# Mutations at the interface of a nanobody and a DUF3194 protein

The target is a DUF3194 domain-containing protein from unclassified Methanomassiliicoccales.

Target sequence: MTEDSKKLAGAGSTGVELHLEKARVPSEIFKEALDRFIMSWAKDLEGRGALIGHVKMIAEVDLGYYKLSVVDVGLGVEKDDGLEDGNVTKGRVRIMAAVLNLDDEEVERSLEKALEGLSRDVHFHKAGHQCAHGH

Starting nanobody, numbered sequentially: QVQLVESGGGLVQAGGSLRLSCAASGSIGNVIFSGWYRQAPGKQRELVAAITGGGRTLYADSVKGRFTISRDNAKNTVYLQMNSLKPGDTAVYYCNLFVLRGFYFEQYWGQGTQVTVSS

Predicted complex (target, then binder):
């Protein structure tokens, strides 16, 4: 039973799901945008005083998958690249983090800022009730 | 499912030391961070110490320099070494484990272990 949802004092987390529809983004440009996003967000979290537990994203698109993780900004981005060459046209990107020293609201504000940058690089559409409000 | 068992609490004189252990068993998964919280009668539960999966640590100001958190990944056990104990450290100490399963966070709490520091 996982019903104990009481928030851990001194910690924060958030997550969002973004959707890509009717796109035409070369796979290398798509990966570069996600790489830039996850490092920028991890750095913003640390700049706010966070001690990162995990920052994770997974893109599941028509060319396969691309998974990124940051557990320590100094160690860089761990990548699991299962994306074929071509143009990404549709799929979803799930993004999440858990940190110490920030509460949920602070982590959510950091994510909202970082999503503005991602939205300028790749045009995502809001998922119905699941989408982060990046615009 | 994860179960957490704390041990090492007890009665100790001020200035003394205790070492708490928290053994995790079951389908533990990817541990994002784990930590120790404490709650004294009439007070809110507070973070004492935490350690991330990458080994970085965080301490409450009231325990810095006296308490040390550590983790043995092979044993799935988290420790809290408590030195120079003060009566104000008297509380029930709870272990917490924060894990990632796929794309879900889950938390687990131990039942708690009493630490009593006499003057």
């Amino acid at each position: 039973m996982t019903e104990d949802s009481k928030k851990l004092a001194g910690a924060g987390s958030t997550g969002v799901e973004l959707h890509l529809e009717k796109a035409r983004v070369p796979s290398e440009i798509f990966k570069e945008a996600l790489d830039r996003f996850i490092m920028s967000w991890a750095k913003d979290l640390e700049g706010r005083g966070a001690l990162i537990g995990h920052v994770k994203m997974i893109a599941e698109v028509d060319l396969g998958y691309y998974k990124l993780s940051v557990v320590d900004v100094g160690l860089g981005v761990e990548k699991d690249d299962g994306l074929e060459d071509g143009n990404v046209t549709k799929g979803r990107v799930r993004i999440m983090a858990a940190v110490l020293n920030l509460d949920d609201e602070e982590v959510e504000r950091s994510l909202e800022k970082a999503l503005e940058g991602l939205s300028r690089d790749v045009h995502f559409h809001k998922a119905g009730h699941q989408c982060a409000h990046g615009h | 499912q994860v179960q957490l068992v704390e041990s090492g609490g007890g009665l100790v004189q001020a200035g003394g030391s205790l070492r708490l252990s928290c053994a995790a068993s079951g389908s533990i998964g990817n541990v994002i961070f784990s930590g120790w919280y404490r709650q004294a009668p009439g007070k809110q539960r507070e973070l004492v110490a935490a350690i991330t999966g990458g080994g970085r640590t965080l301490y409450a100001d009231s325990v810095k320099g006296r308490f040390t958190i550590s983790r043995d990944n092979a044993k799935n056990t988290v420790y809290l070494q408590m030195n120079s104990l003060k009566p104000g450290d008297t509380a029930v100490y709870y272990c917490n484990l924060f894990v990632l399963r796929g794309f879900y966070f889950e938390q687990y709490w131990g039942q708690g272990t009493q630490v009593t520091v006499s003057s």

All structures and mutational effects described here are computed predictions rather than measurements.

## CDR contacts with the target's strands and loops

The first variant is F33W+L58S. Binder F33, in CDR1, lies against target L8, A11, A98, V99 and L100, while L58, in CDR2, touches target L100 and N101. The variant is predicted to bind better than the starting nanobody and becomes the working design. W33 keeps the old contacts and adds target G53, and S58 hydrogen-bonds to target N101. The larger ring may fill this nonpolar patch more fully, and a hydroxyl suits an asparagine partner, but their contributions cannot be separated.

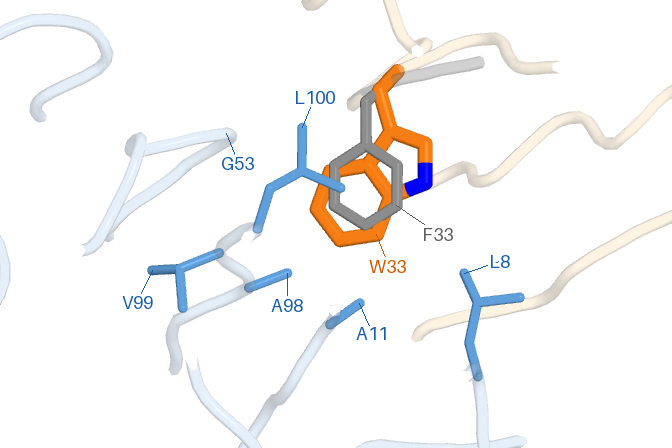
F33W, with the old side chain in gray, the new one in orange, and target L8, A11, G53 and A98 to L100 in blue. Only one of the repeated predictions is pictured each time, with dashes for its possible hydrogen bonds; the discussion ignores those that don't recur across predictions.

T52Y+F103S alters a CDR2 threonine resting on target L51 and a CDR3 phenylalanine lying across target I58, R94, I95 and M96. The pair is a heavy loser for predicted binding and is discarded. The binder can no longer be placed reliably, so its new contacts are unknown. Serine may leave a hydrophobic patch uncovered, or tyrosine may crowd target L51.

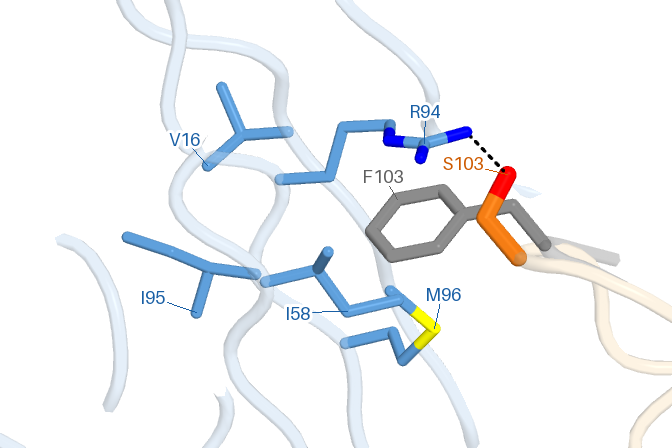
F103S with target V16, I58, R94, I95 and M96.

G54V adds a side chain at a CDR2 position with no consistent target contact. The complex is predicted to be tighter, and this variant becomes the working design. V54 meets target V71, and binder Q107 now touches target L8. The gain probably comes from pairing two valines where glycine offered little surface.

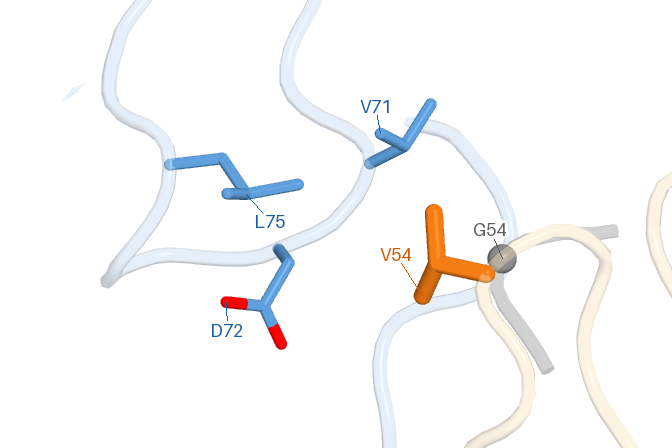
G54V with target V71, D72 and L75.

R56G removes a CDR2 arginine that forms salt bridges with target E46 and D72 and leans on target L51. In silico it looks like a wash, and it is not adopted. Glycine only grazes target L51, so the salt bridges apparently add little, perhaps because water competes for the charges.

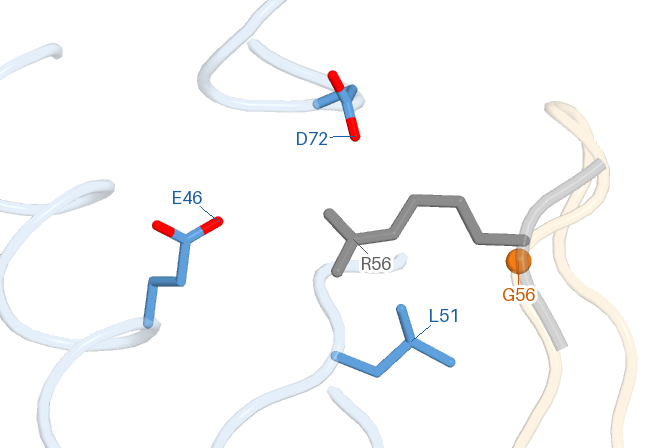
R56G with target E46, L51 and D72.

## CDR3 and its neighbours, around target L8 and M96

F98L+Q107P changes two CDR3 residues that touch target L8, with F98 also reaching target A98. Predicted binding is on par with the working design, which stays in place. Both replacements merely brush the old partners, suggesting that close packing from these positions is dispensable.

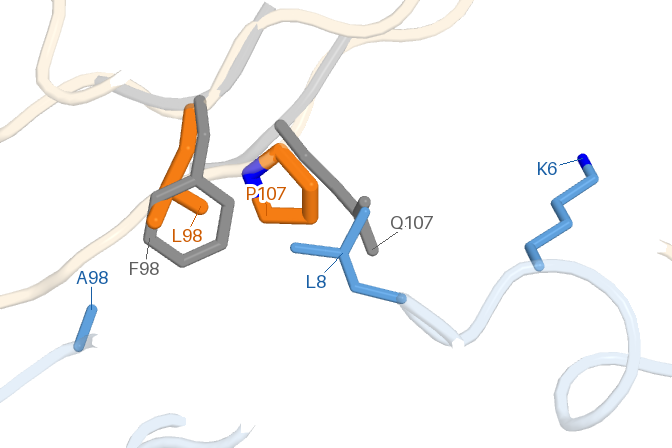
Q107P and F98L with target K6, L8 and A98.

In I32L+L100F, the original CDR1 isoleucine contacts target G53 and H54, and the CDR3 leucine contacts target H54 and M96. The variant counts as a major loser for predicted binding and is dropped. Both positions keep their partners and F100 adds target K56, but the backbone hydrogen bond between binder G102 and target K56 disappears. The bulkier ring may displace the loop, although I32L could also contribute.

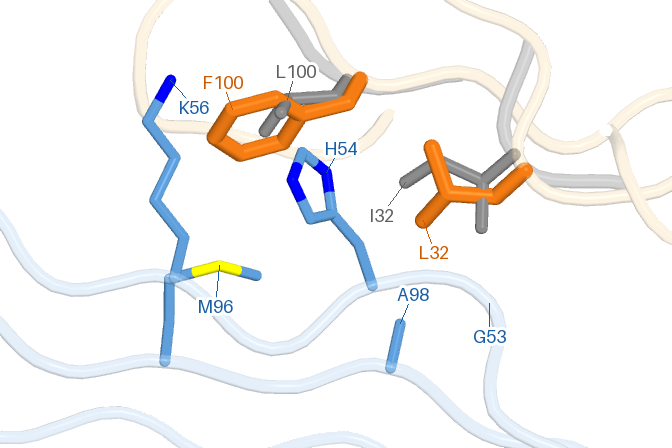
L100F and I32L with target G53, H54, K56, M96 and A98.

Q107P alone replaces the CDR3 glutamine beside target L8. The modelled complex is about as tight as before, and Q107 is retained. Proline makes no lasting target contact, which implies that this position is peripheral.

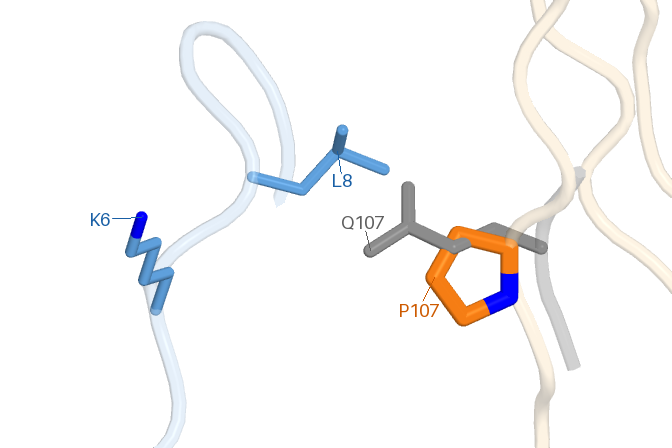
Q107P with target K6 and L8.

R56N+F105L replaces the salt-bridging arginine and a CDR3 ring that covers target S13, M96, A97 and A98. Computationally the result looks neutral, and the working design stands. N56 touches target L51 and hydrogen-bonds to target D72, while L105 keeps only target M96 and A98. Binder F103 gains target M57, and binder F98 loses target A98. Leucine may preserve the essential hydrophobic contact, unless the two mutations offset each other.

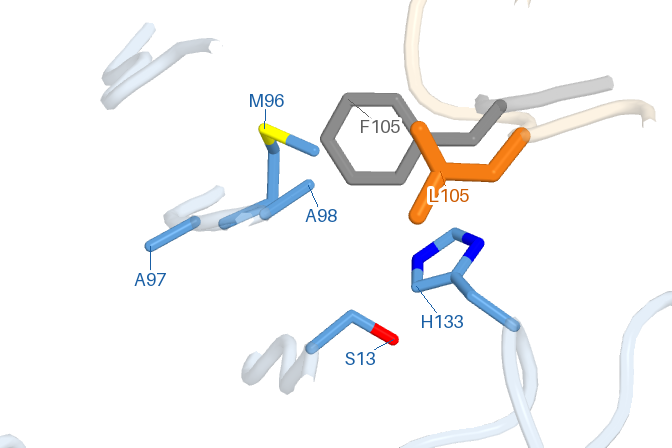
F105L with target S13, M96, A97, A98 and H133.

T57I+F98L combines a CDR2 position that skims target L51 with the ring on target L8 and A98. The variant is predicted to bind about as well as the working design and is set aside. Both new side chains touch those partners only lightly. Binder F105 gains target A132, while framework Y37 and W109 lose target L8, shifts that seem to have little net effect.

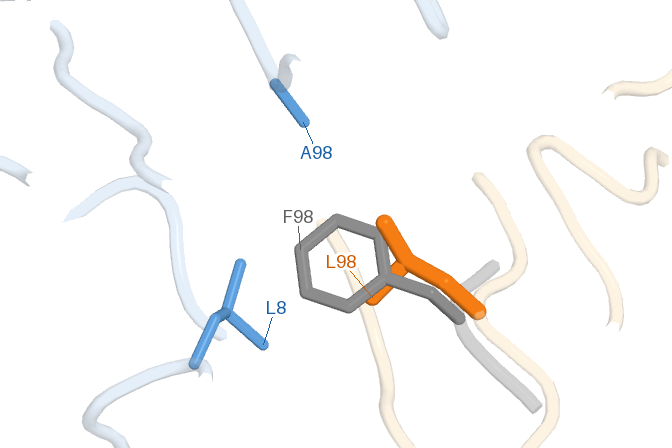
F98L with target L8 and A98.

## CDR2 position 56 and the CDR3 loop

R56Y+G102Y replaces the arginine paired with target E46 and D72 and the CDR3 glycine whose backbone bonds to target K56. It is a predicted loser for binding and is not kept. Y56 contacts target L51 and D72, hydrogen-bonding to the latter, and Y102 retains the backbone bond. The contacts do not explain the decline, though the loop may need a backbone shape that glycine adopts more easily.

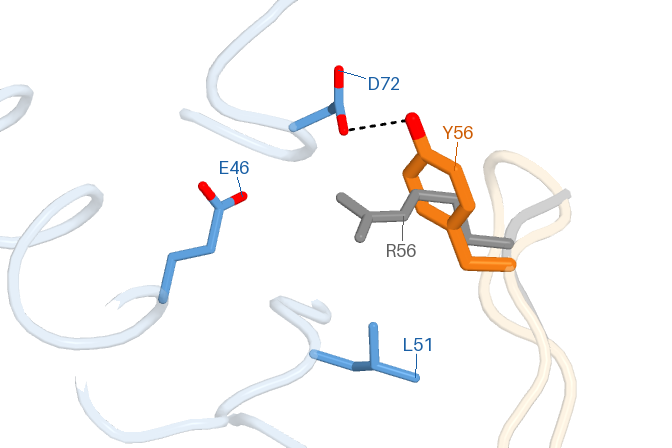
R56Y with target E46, L51 and D72.

R56I+N96Y changes the same arginine and a CDR3 asparagine that just reaches target L8. The complex is expected to be much looser, and the variant is rejected. I56 touches only target L51, and Y96 presses against target L8. Meanwhile binder S58 loses its bond to target N101, and binder F98 and F105 lose target L8 and A97, respectively. Since R56G dispenses with the salt bridges harmlessly, crowding by tyrosine is a plausible cause, though isoleucine is not ruled out.

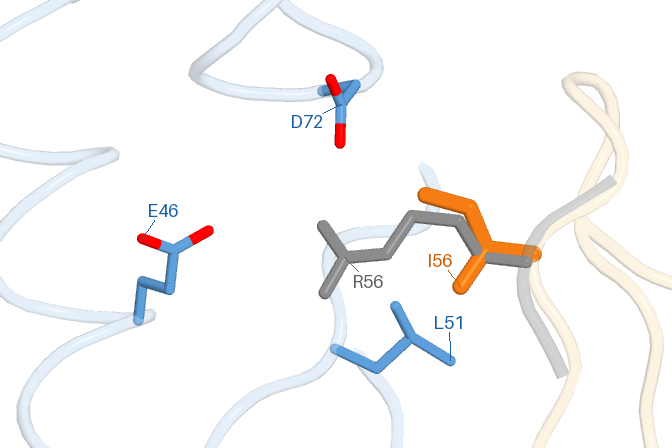
R56I with target E46, L51 and D72.

F98L alone shrinks the CDR3 side chain on target L8 and A98. In silico it is neither an upgrade nor a downgrade, so F98 stays. Leucine makes faint contact with both, indicating that an aromatic ring is unnecessary here.

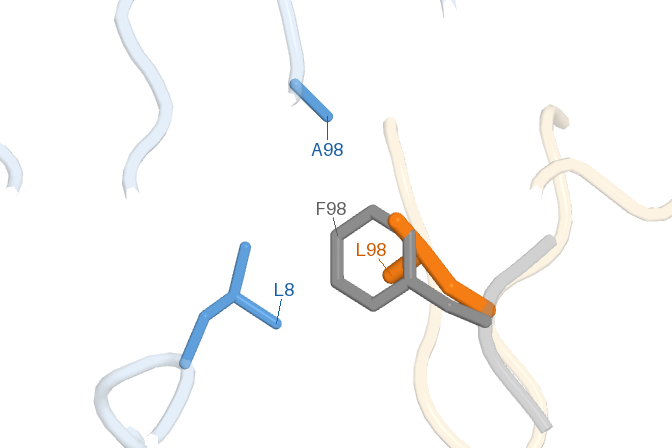
F98L with target L8 and A98.

R56T+F103H again removes the arginine, along with the ring spanning target K56, I58, R94, I95 and M96. It is predicted to be a poorer binder and is discarded. T56 keeps target L51, while H103 contacts only target R94, with a hydrogen bond. The bonds from binder S58 to target N101 and from binder G102 to target K56 both vanish. As with F103S, a polar residue probably cannot replace the broad nonpolar contact, although neither substitution is tested alone.

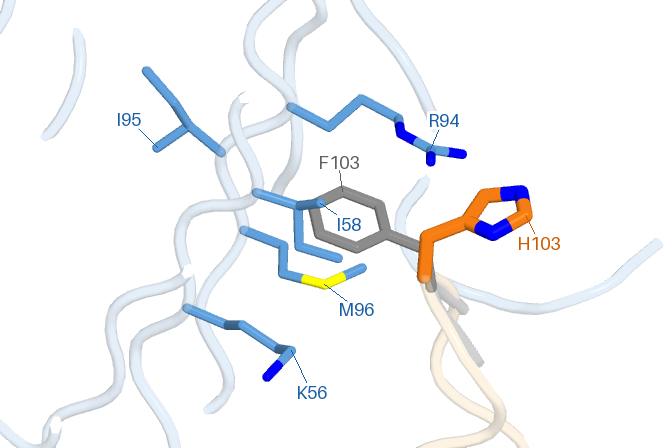
F103H with target K56, I58, R94, I95 and M96.

## The CDR loops facing the target's sheet

F98V+L100T shortens the CDR3 side chains on target L8 and A98 and on target H54 and M96. The pair ranks as a loser for predicted binding and is dropped. V98 scarcely reaches target L8, and T100 hydrogen-bonds to target H54 but leaves target M96. That bond probably fails to repay the lost hydrophobic packing.

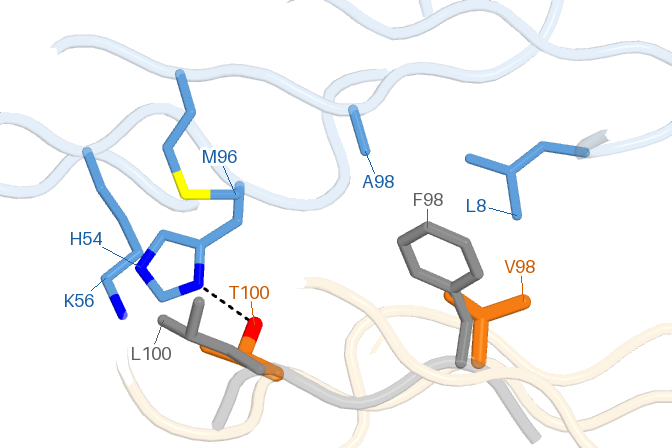
L100T and F98V with target L8, H54, K56, M96 and A98.

T52M+F105W enlarges the CDR2 residue on target L51 and the CDR3 ring on target S13 and M96 to A98. The predicted complex is far looser, leaving the working design unchanged. M52 adds target L100, and W105 exchanges target S13 for H54 and A132. However, binder A50 loses target L100 and binder S58 loses its bond to target N101. The added bulk may wedge CDR2 out of position.

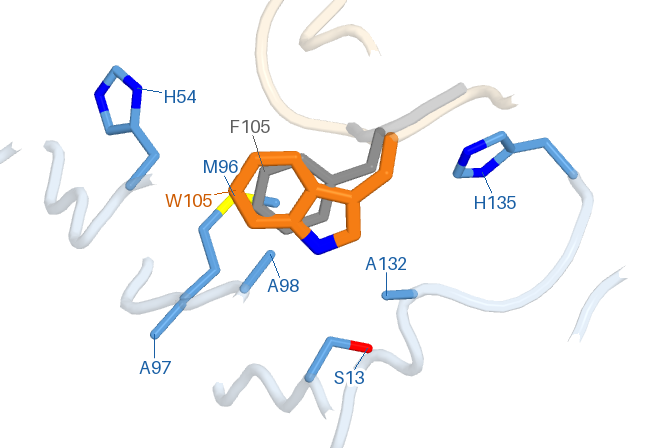
F105W with target S13, H54, M96, A97, A98, A132 and H135.

I32Y+F98E alters the CDR1 contact with target G53 and H54 and the CDR3 contact with target L8 and A98. Computation indicates a severe downgrade, and the variant is rejected. Y32 extends to target A98, E98 keeps only target L8, and framework Y37 no longer packs against target A9. A charge beside leucine is likely costly, and tyrosine may be too large for its site.

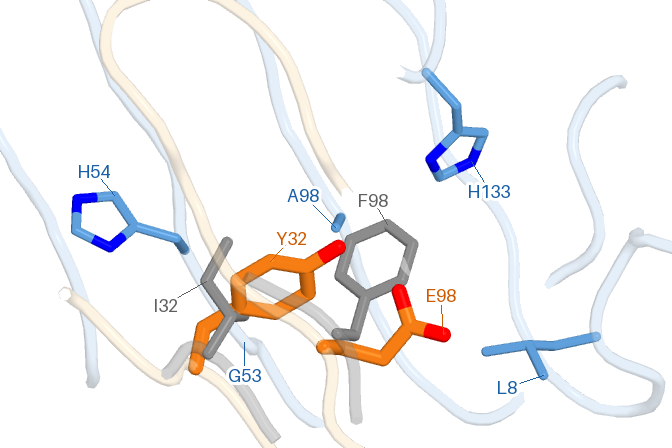
I32Y and F98E with target L8, G53, H54, A98 and H133.

S58G+F105V removes the CDR2 hydroxyl bonded to target N101 and the CDR3 ring on target S13 and M96 to A98. The variant is predicted to bind far more poorly and is not adopted. The binder shifts, leaving G58 grazing target K6 and L8 and V105 against target A132. Binder F103 picks up target M57, but framework Y37 loses target L8 and A9, including its hydrogen bond to the A9 backbone. Valine may be too short to anchor the loop as leucine can, and losing the serine may compound this.

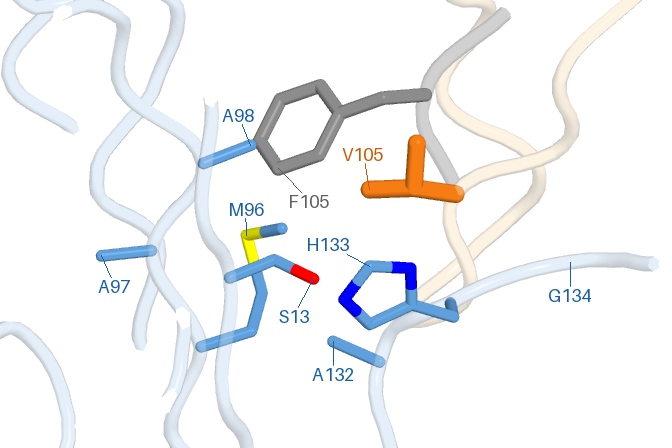
F105V with target S13, M96, A97, A98, A132, H133 and G134.

W33F+V54N reverts the CDR1 tryptophan on target L8, A11, G53 and A98 to L100, and replaces the CDR2 valine on target V71. It is a decided loser for predicted binding and is discarded. F33 loses target A11, and N54 only brushes target V71, D72 and L75. Both mutations plausibly reduce hydrophobic burial, consistent with the earlier gains at these positions.

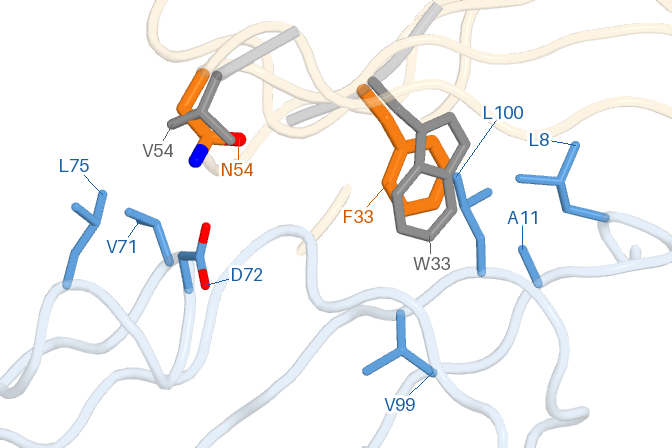
W33F and V54N with target L8, A11, V71, D72, L75, V99 and L100.

## The interface as a whole

The best design carries F33W+G54V+L58S. Its interface is modelled with confidence, and it is predicted to bind far better than the starting nanobody.

Final sequence: QVQLVESGGGLVQAGGSLRLSCAASGSIGNVIWSGWYRQAPGKQRELVAAITGVGRTSYADSVKGRFTISRDNAKNTVYLQMNSLKPGDTAVYYCNLFVLRGFYFEQYWGQGTQVTVSS

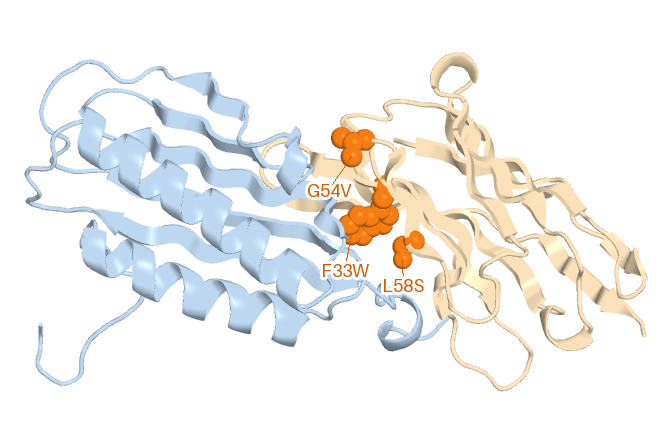
The final complex, with the target in pale blue, the binder in pale orange, and the side chains that differ from the start as orange spheres.

The predictions favor closely fitted nonpolar side chains over the target's strands. In the binder, this means W33 over target L8, A11, G53 and A98 to L100, I32 and L100 around target H54, F103 across target I58 and R94 to M96, and phenylalanine or possibly leucine at 105 over target M96 and A98. In CDR2, they favor valine at 54 against target V71, compact T52 beside target L51, and S58 bonded to target N101. Binder G102 is best left in place, with its backbone bonded to target K56. Apart from V54, these preferences rest on paired mutations and remain provisional.

The salt bridges of binder R56 and the contact of Q107 appear expendable, and position 98 accepts leucine. The predictions argue against polar or charged replacements at binder positions 54, 98, 100 and 103, extra bulk at 32, 52, 96, 100, 102 and 105, and a side chain as short as valine at 105.